# Design review: a minibinder for a bacterial Fe-S metabolism associated protein

The target was a bacterial Fe-S metabolism associated domain-containing protein, or possibly one domain of it.

Target sequence: MDLQRLVDTFNFLDSWEDRYRLLIDMGRDLPALPEEARIEANRVDGCTSNVWLETTVSDDTPPRMFFSADSDAFIVKGLVAILLKAYSGKTPQEILDTDIESLFDELGLSQQLTANRRDGFVAMVKQVRNRAQAVRADETEGAPG

Starting binder, 71 residues in three helices: PSEEELAEFEQMARELAEEVRRELGPGDRQTQQLLALINWLRRIAEEMPYEELPEMLADTRVLLRRVRRRQ

Predicted complex (target, then binder):
């Protein structure tokens, strides 16, 4: 499901129960994060619940970034799933060219969820983008000549 | 969650439902949608992490404020 289809789906839903249910269902579809990856180095700062985010970088040129993540909060797992749909499999530059901080609003979630949820989503976005910046910087300094 | 935590959540959910009825009136469609959401949350509360339960009610309170403003 691409991002525009996700936006259309959320805005089509007639009830707030259905939107909540969709978030929880998307979170259930997250692949399990190994316990070994649930470490402080992978924790996202700025979330009131625990969120862990692990990054893998491919051998492609330019490389693609893949993300594995989890949370101990069901709604936050749904927000994580949205983040991963937006960013996983993209190059660092594609990630940096795509601002999804407004996606929370576009999905109608600001109308339904607390500011704490929004702040957590923004924190997750910033951490992904920071990792993309670091990968891009390593490419430039290590790039063949 | 514990039996005590679920009872606490149940009390908070009932108070929110009463607030929804008072603020919006019992016959309004959005009243019924908010009450349906609250009732669904009460049904799944046992399956949720304890820390999530107050946040889900806080989310629902955001909806109540939003609906009120539009009226």
């Amino acid at each position: 499901m691409d991002l525009q289809r996700l936006v259309d789906t959320f805005n089509f839903l007639d009830s707030w129960e259905d939107r909540y249910r969709l978030l929880i269902d998307m979170g259930r579809d997250l692949p399990a994060l190994p316990e070994e990856a649930r470490i402080e180095a992978n924790r996202v700062d700025g979330c009131t619940s625990n969120v862990w985010l692990e990054t893998t970088v491919s051998d492609d040129t330019p490389p693609r970034m893949f993300f594995s993540a989890d949370s101990d909060a069901f709604i936050v797992k749904g927000l994580v799933a949205i983040l991963l749909k937006a960013y996983s499999g993209k190059t660092p530059q594609e990630i940096l060219d795509t601002d999804i901080e407004s996606l929370f609003d576009e999905l109608g979630l600001s109308q339904q969820l607390t500011a704490n949820r929004r702040d957590g989503f923004v924190a997750m976005v910033k951490q992904v983008r920071n990792r993309a910046q670091a990968v891009r910087a390593d490419e430039t300094e290590g790039a063949p000549g | 969650p514990s039996e005590e935590e679920l009872a606490e959540f149940e009390q908070m959910a009932r108070e929110l439902a009463e607030e929804v009825r008072r603020e919006l009136g019992p016959g309004d469609r959005q009243t019924q949608q908010l009450l349906a959401l609250i009732n669904w949350l009460r049904r799944i509360a046992e399956e949720m992490p304890y820390e999530e339960l107050p946040e889900m009610l806080a989310d629902t309170r955001v909806l109540l404020r939003r609906v009120r403003r539009r009226q």

The site comprised three stretches of the target: Asp14 to Ile24, Asp72 to Ile75, and Ser110 to Arg117. The binder faced them with helices 2 and 3 and their connecting loop. All structures and binding outcomes here are predictions, with no affinity measurements behind them. Each candidate carried swaps made in the current lead, meaning the best binder so far.

## Helix 3 against target Arg117 and its surroundings

The first candidate carried p.Asp59Leu. Binder Asp59 had hydrogen-bonded to target Tyr20 and the Thr114 backbone, formed a salt bridge with Arg117, and rested against Leu113. The calculation strongly disfavored the swap. No reliable complex emerged, probably because leucine could supply none of those polar interactions.

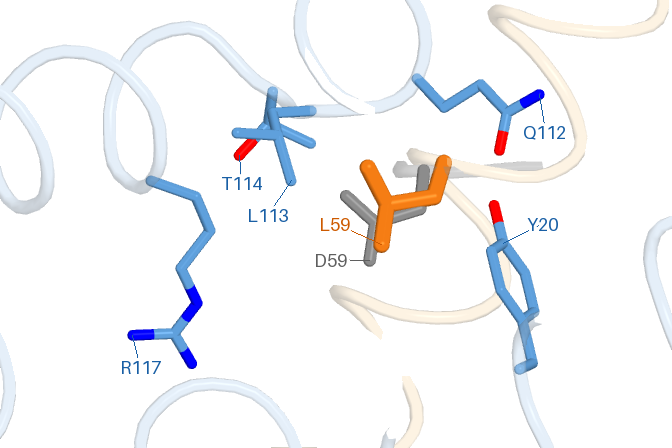
The p.Asp59Leu swap, old side chain gray and new one orange, with target Tyr20, Thr114 and Arg117 in blue. In every panel, a dashed line is a polar contact in that particular model; the discussion ignores those that don't recur across predictions.

Next, p.Glu52Tyr was paired with p.Val62Ile. Binder Glu52 had contacted target Ala73, hydrogen-bonded to the Ile75 backbone and formed another salt bridge with Arg117, while binder Val62 lay against target Gln112 to Thr114. The pair was predicted to impair binding. The pose was uncertain; losing the acid was a plausible cause, though neither swap was tested alone.

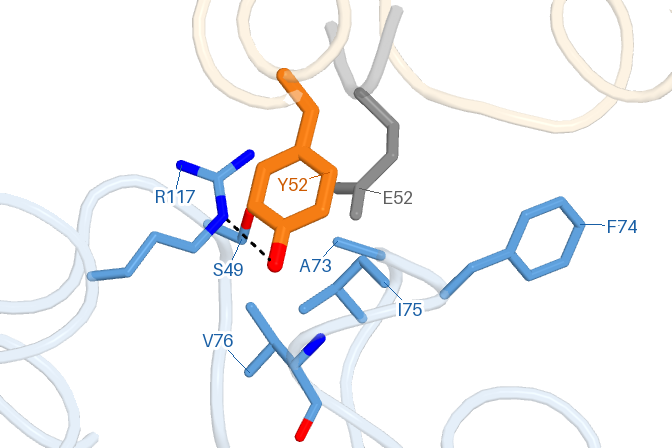
The p.Glu52Tyr swap beside target Ala73, Phe74, Ile75 and Arg117.

Another candidate changed the same glutamate with p.Glu52Asn and added p.Ala58His, where alanine had grazed target Thr114. Predicted binding was greatly impaired. The binder could not be placed with confidence. Neutral asparagine would forfeit the salt bridge, and the larger histidine may have added crowding.

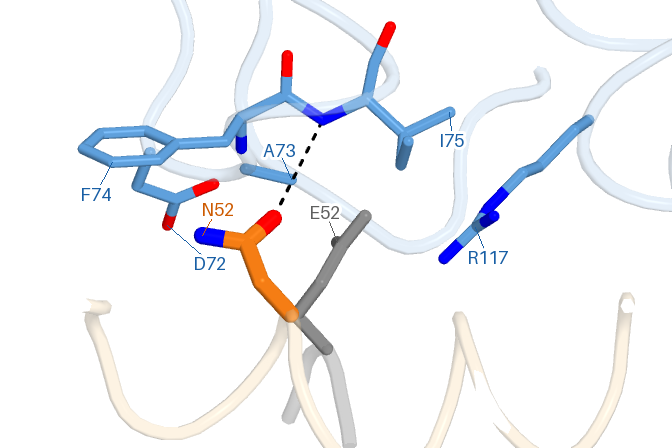
The p.Glu52Asn swap with target Asp72 to Ile75 and Arg117.

The swaps p.Ala36Glu, p.Glu52Gln and p.Glu55Asp came together. Unlike the closely engaged Glu52, binder Ala36 had only brushed target Glu17, and binder Glu55 had skimmed target Tyr20, Thr114 and Arg117. This set was disfavored by the calculation and gave no dependable pose. Glutamine keeps roughly glutamate's shape without its charge, hinting that charge mattered, though the other swaps could have contributed.

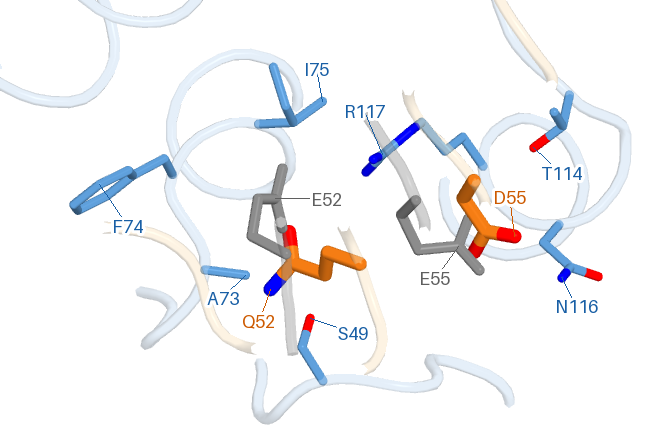
The p.Glu52Gln and p.Glu55Asp swaps near target Ile75, Thr114 and Arg117.

## The rim and the polar center

One candidate combined p.Ala36Asn, p.Glu47Tyr and p.Val62Ser. Binder Ala36 had lightly touched target Glu17, as Glu47 had target Arg28 and Phe74, while Val62 sat on target Gln112 to Thr114. Predicted binding was essentially unchanged, and the starting design remained the current lead. The new side chains merely grazed target Glu17, Phe74 and Thr114, respectively, suggesting that the valine's packing was dispensable.

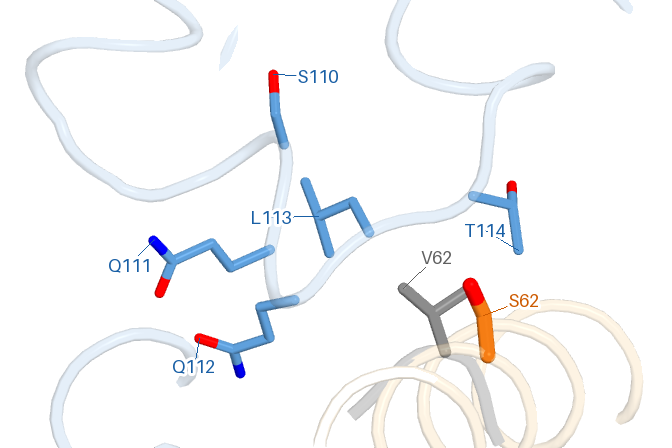
The p.Val62Ser swap opposite target Ser110 to Thr114.

With p.Asp59His, a ring replaced the acid that linked target Tyr20, Thr114 and Arg117. The swap was predicted to impair binding severely. No trustworthy pose resulted; histidine, bulkier and mostly neutral, was presumably a poor partner for arginine.

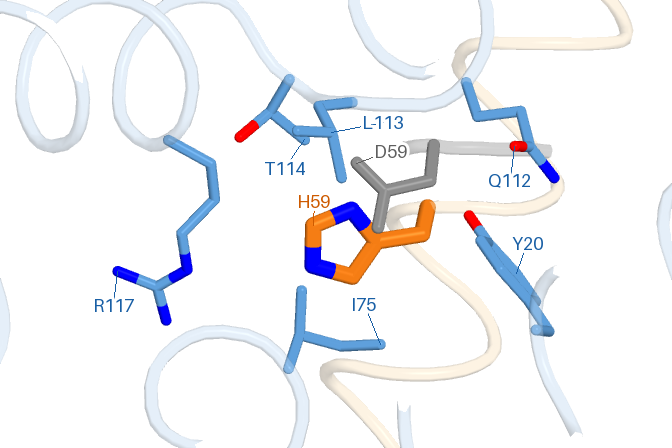
The p.Asp59His swap among target Tyr20, Leu113, Thr114 and Arg117.

The following candidate carried p.Gln33Ser, p.Leu37Asn and p.Glu52Trp. Binder Gln33 and Leu37 had both leaned on target Trp16, the former also bonding to the Asp14 backbone and the latter touching Glu17; binder Glu52 had paired with target Arg117. The calculation heavily disfavored the combination, leaving its placement unresolved. Reduced cover for the target's tryptophan and loss of the acid were both possible causes.

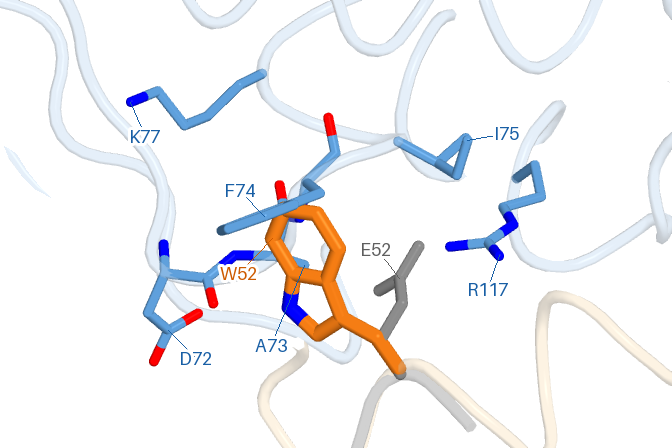
The p.Glu52Trp swap, overlaid on the earlier design's pose, near target Asp72 to Ile75 and Arg117.

Farther along helix 3, p.Val62Gln accompanied p.Arg66Gln. The valine had contacted target Gln112 to Thr114, and the arginine target Gln111. Together they were predicted to improve binding, and this candidate became the current lead. Binder Gln62 lightly touched target Ser110 to Thr114, while Gln66 stayed against target Gln111. Neutral amides may have suited this polar edge, but the contacts did not clearly explain the gain.

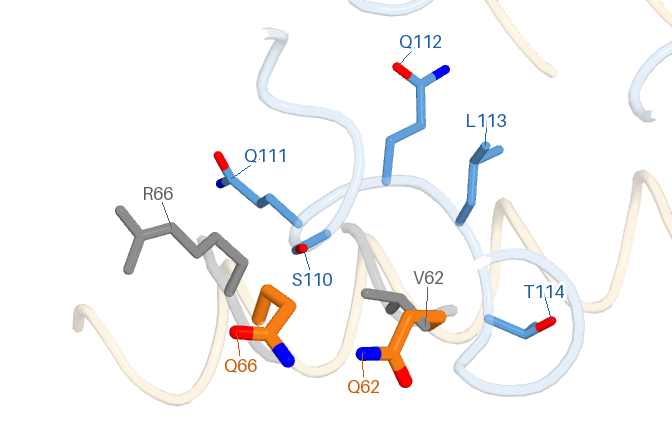
The p.Val62Gln and p.Arg66Gln swaps along target Ser110 to Thr114.

Then came p.Gln30Ile, p.Glu47Lys and p.Pro49Asp. Binder Gln30 had rested on target Trp16, Glu47 had brushed target Arg28 and Phe74, and the loop's Pro49 had lain against that phenylalanine. The candidate was strongly disfavored by the calculation. Without a credible pose, explanations were tentative: the loop may have lost rigidity and packing, or the new lysine and aspartate may have repelled target Arg28 and Asp72.

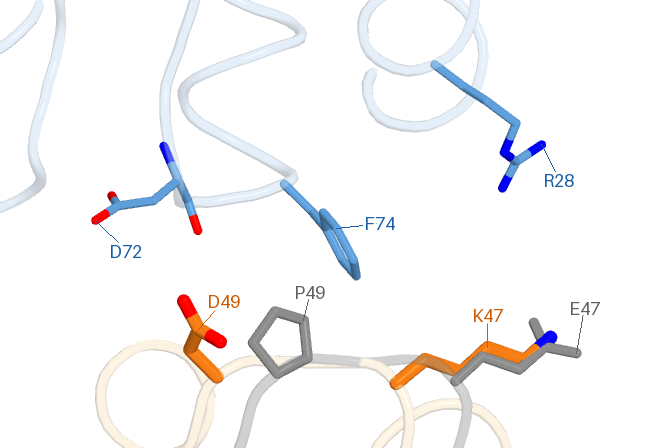
The p.Pro49Asp and p.Glu47Lys swaps with target Arg28, Asp72 and Phe74.

The pairing of p.Asp59Trp and p.Gln66Tyr replaced the acid between target Tyr20 and Arg117 and the amide against target Gln111. Modelled binding was sharply impaired, and no reliable arrangement was found. The single swaps at binder position 59 suggested that removing its carboxylate could account for this.

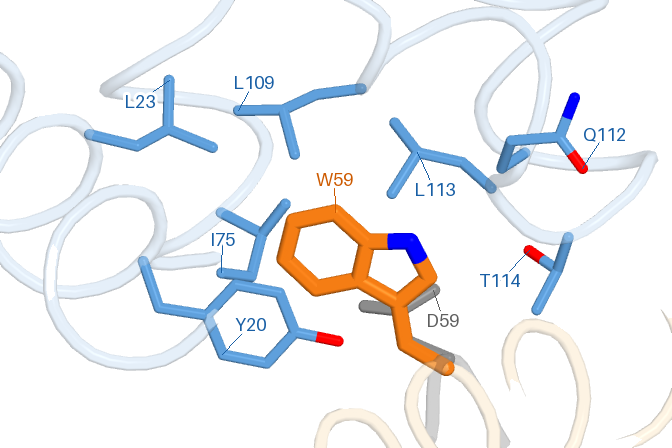
The p.Asp59Trp swap amid target Tyr20, Leu23, Ile75 and Leu113.

On its own, p.Asp59Glu lengthened the side chain bonded to target Tyr20, Thr114 and Arg117 by one carbon. The calculation strongly favored it, and it joined the two glutamines in the current lead. Binder Glu59 kept both hydrogen bonds and the salt bridge while adding packing against target Gln112 and Thr114. Binder Glu55 gained a hydrogen bond to target Thr114 and contact with Arg117, and binder Met56 reached target Ile75. Binder Leu41 and Glu52 lost packing against target Tyr20 and Phe74, respectively. The longer acid probably let helix 3 settle more favorably with its polar network intact.

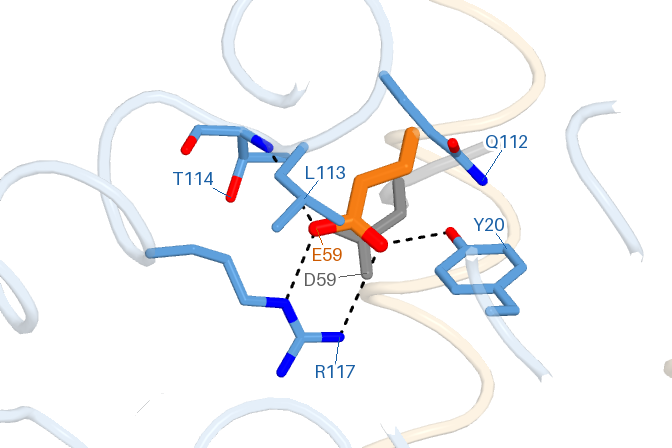
The p.Asp59Glu swap with target Tyr20, Gln112 to Thr114, and Arg117.

## Helix 2 and the backbone around target Phe74

A further candidate carried p.Gln30Lys, p.Glu47Val and p.Glu52Asp. Binder Gln30 had contacted target Trp16, Glu47 had grazed target Phe74, and Glu52 by then bonded to the target's Phe74 and Ile75 backbone as well as Arg117. The calculation was indifferent, so the swaps were not kept. Binder Asp52 preserved those bonds and added packing on both hydrophobic residues. However, binder Lys30 scarcely reached target Trp16, Gln33 lost target Asp14 and Trp16, and Gln62 lost a hydrogen bond to the target's Gln111 backbone. Gains and losses may have cancelled.

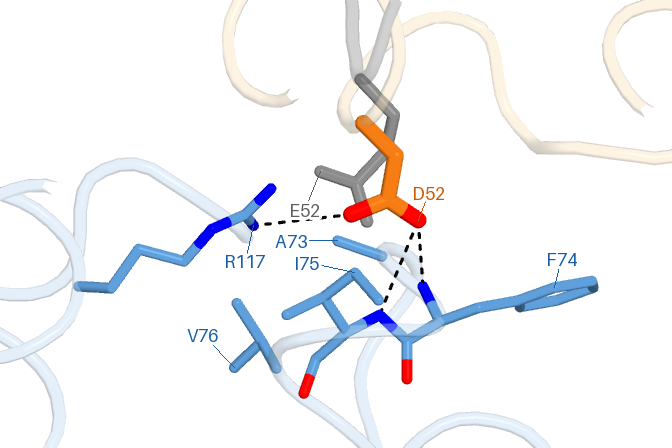
The p.Glu52Asp swap beside target Ala73 to Val76 and Arg117.

Within helix 2, p.Ala36Pro replaced an alanine in glancing contact with target Glu17. It was predicted to impair binding. Proline made the same faint contact, so the cost more likely came from disturbing the helix, where proline cannot donate a backbone hydrogen bond.

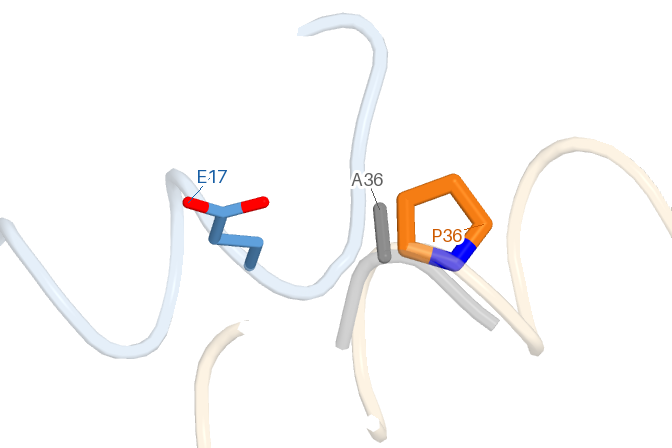
The p.Ala36Pro swap near target Glu17.

The swaps p.Gln30Gly, p.Glu52His and p.Leu63Phe were tried jointly. Binder Gln30 and Leu63 had both touched target Trp16, the leucine also meeting Gln112, while binder Glu52 had held the target's backbone and Arg117. The calculation disfavored this candidate by a wide margin and yielded no convincing pose. Lost charge, a helix loosened by glycine, or crowding by phenylalanine could each have contributed.

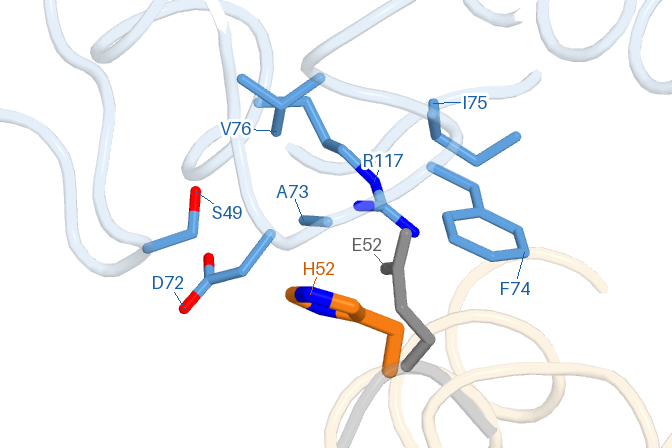
The p.Glu52His swap facing target Asp72 to Val76 and Arg117.

Another combination joined p.Glu10Asp, p.Gln32Arg and p.Glu52Asp. Binder Glu10 and Gln32 had no steady target contacts, whereas Glu52 engaged target Ala73 to Ile75 and Arg117. Binding was predicted to improve, and all three swaps entered the current lead. Binder Asp10 and Arg32 also lacked steady contacts, while Asp52 again kept the polar bonds and added packing on target Phe74 and Ile75. Binder Met48 gained target Ile24 and Pro49 gained target Ala73, although Glu51 approached the target's like-charged Asp72. The shorter acid may have drawn this region closer, but it was never tested alone and had brought no net gain with other partners.

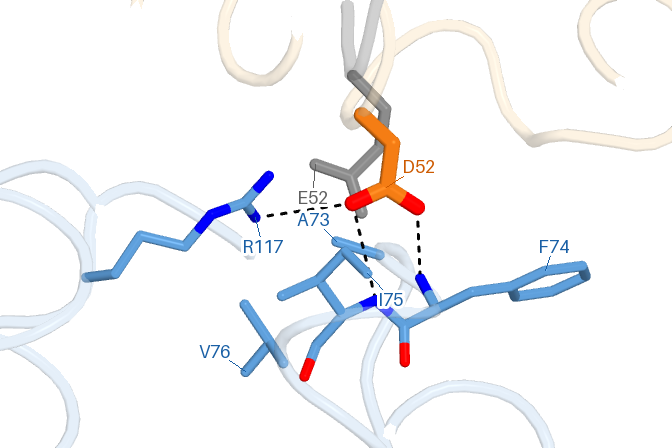
The p.Glu52Asp swap with target Ala73, Phe74, Ile75 and Arg117.

## The periphery near target Gln111

The swaps p.Glu18Ala, p.Arg68Lys and p.Arg70Glu altered binder residues with no persistent target contact. Predicted binding stayed about level, and the current lead was retained. The replacements were likewise unengaged, and binder Gln66 lost a hydrogen bond to the target's Gln111 backbone at little apparent cost.

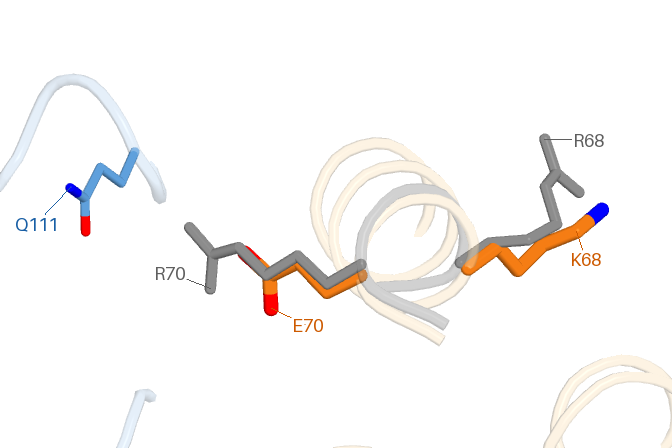
The p.Arg70Glu and p.Arg68Lys swaps with target Gln111.

## The whole interface

The best design overall carried p.Glu10Asp, p.Gln32Arg, p.Glu52Asp, p.Asp59Glu, p.Val62Gln and p.Arg66Gln. The calculation strongly favored it over the start and modelled its interface with confidence.

Final sequence: PSEEELAEFDQMARELAEEVRRELGPGDRQTRQLLALINWLRRIAEEMPYEDLPEMLAETRQLLRQVRRRQ

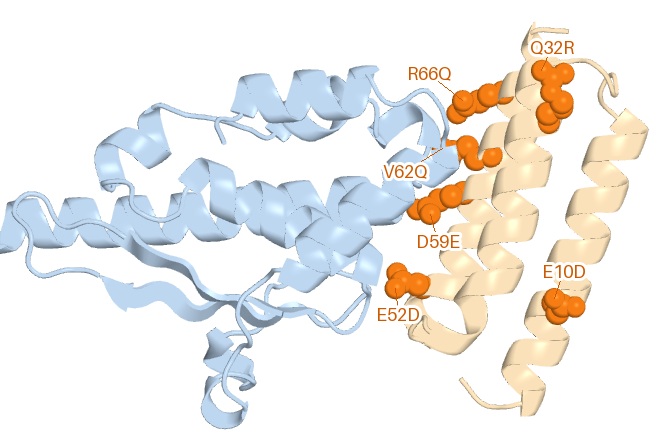
The final complex, target pale blue and binder pale orange, with side chains that differ from the start as orange spheres.

Above all, the predictions favored two binder acids around target Arg117. Position 59 did best as glutamate, which also bonded to target Tyr20 and the Thr114 backbone. Position 52 accepted glutamate or aspartate against the target's Phe74 and Ile75 backbone, with aspartate in the best design.

Around these, the favored model kept hydrophobic cover, mostly untested by individual swaps: binder Leu34, Leu37, Leu63 and Val67 on target Trp16, Trp40 and Met56 on target Tyr20, and Met48 and Pro49 on target Phe74. Glutamines at binder positions 62 and 66 were favored as a pair, and ultimately bonded to the backbone of target Leu113 and Gln111.

The predictions argued against leucine or ring-bearing side chains at binder position 59, and against proline within helix 2. Every candidate lacking an acid at position 52 was also disfavored, though each carried other swaps.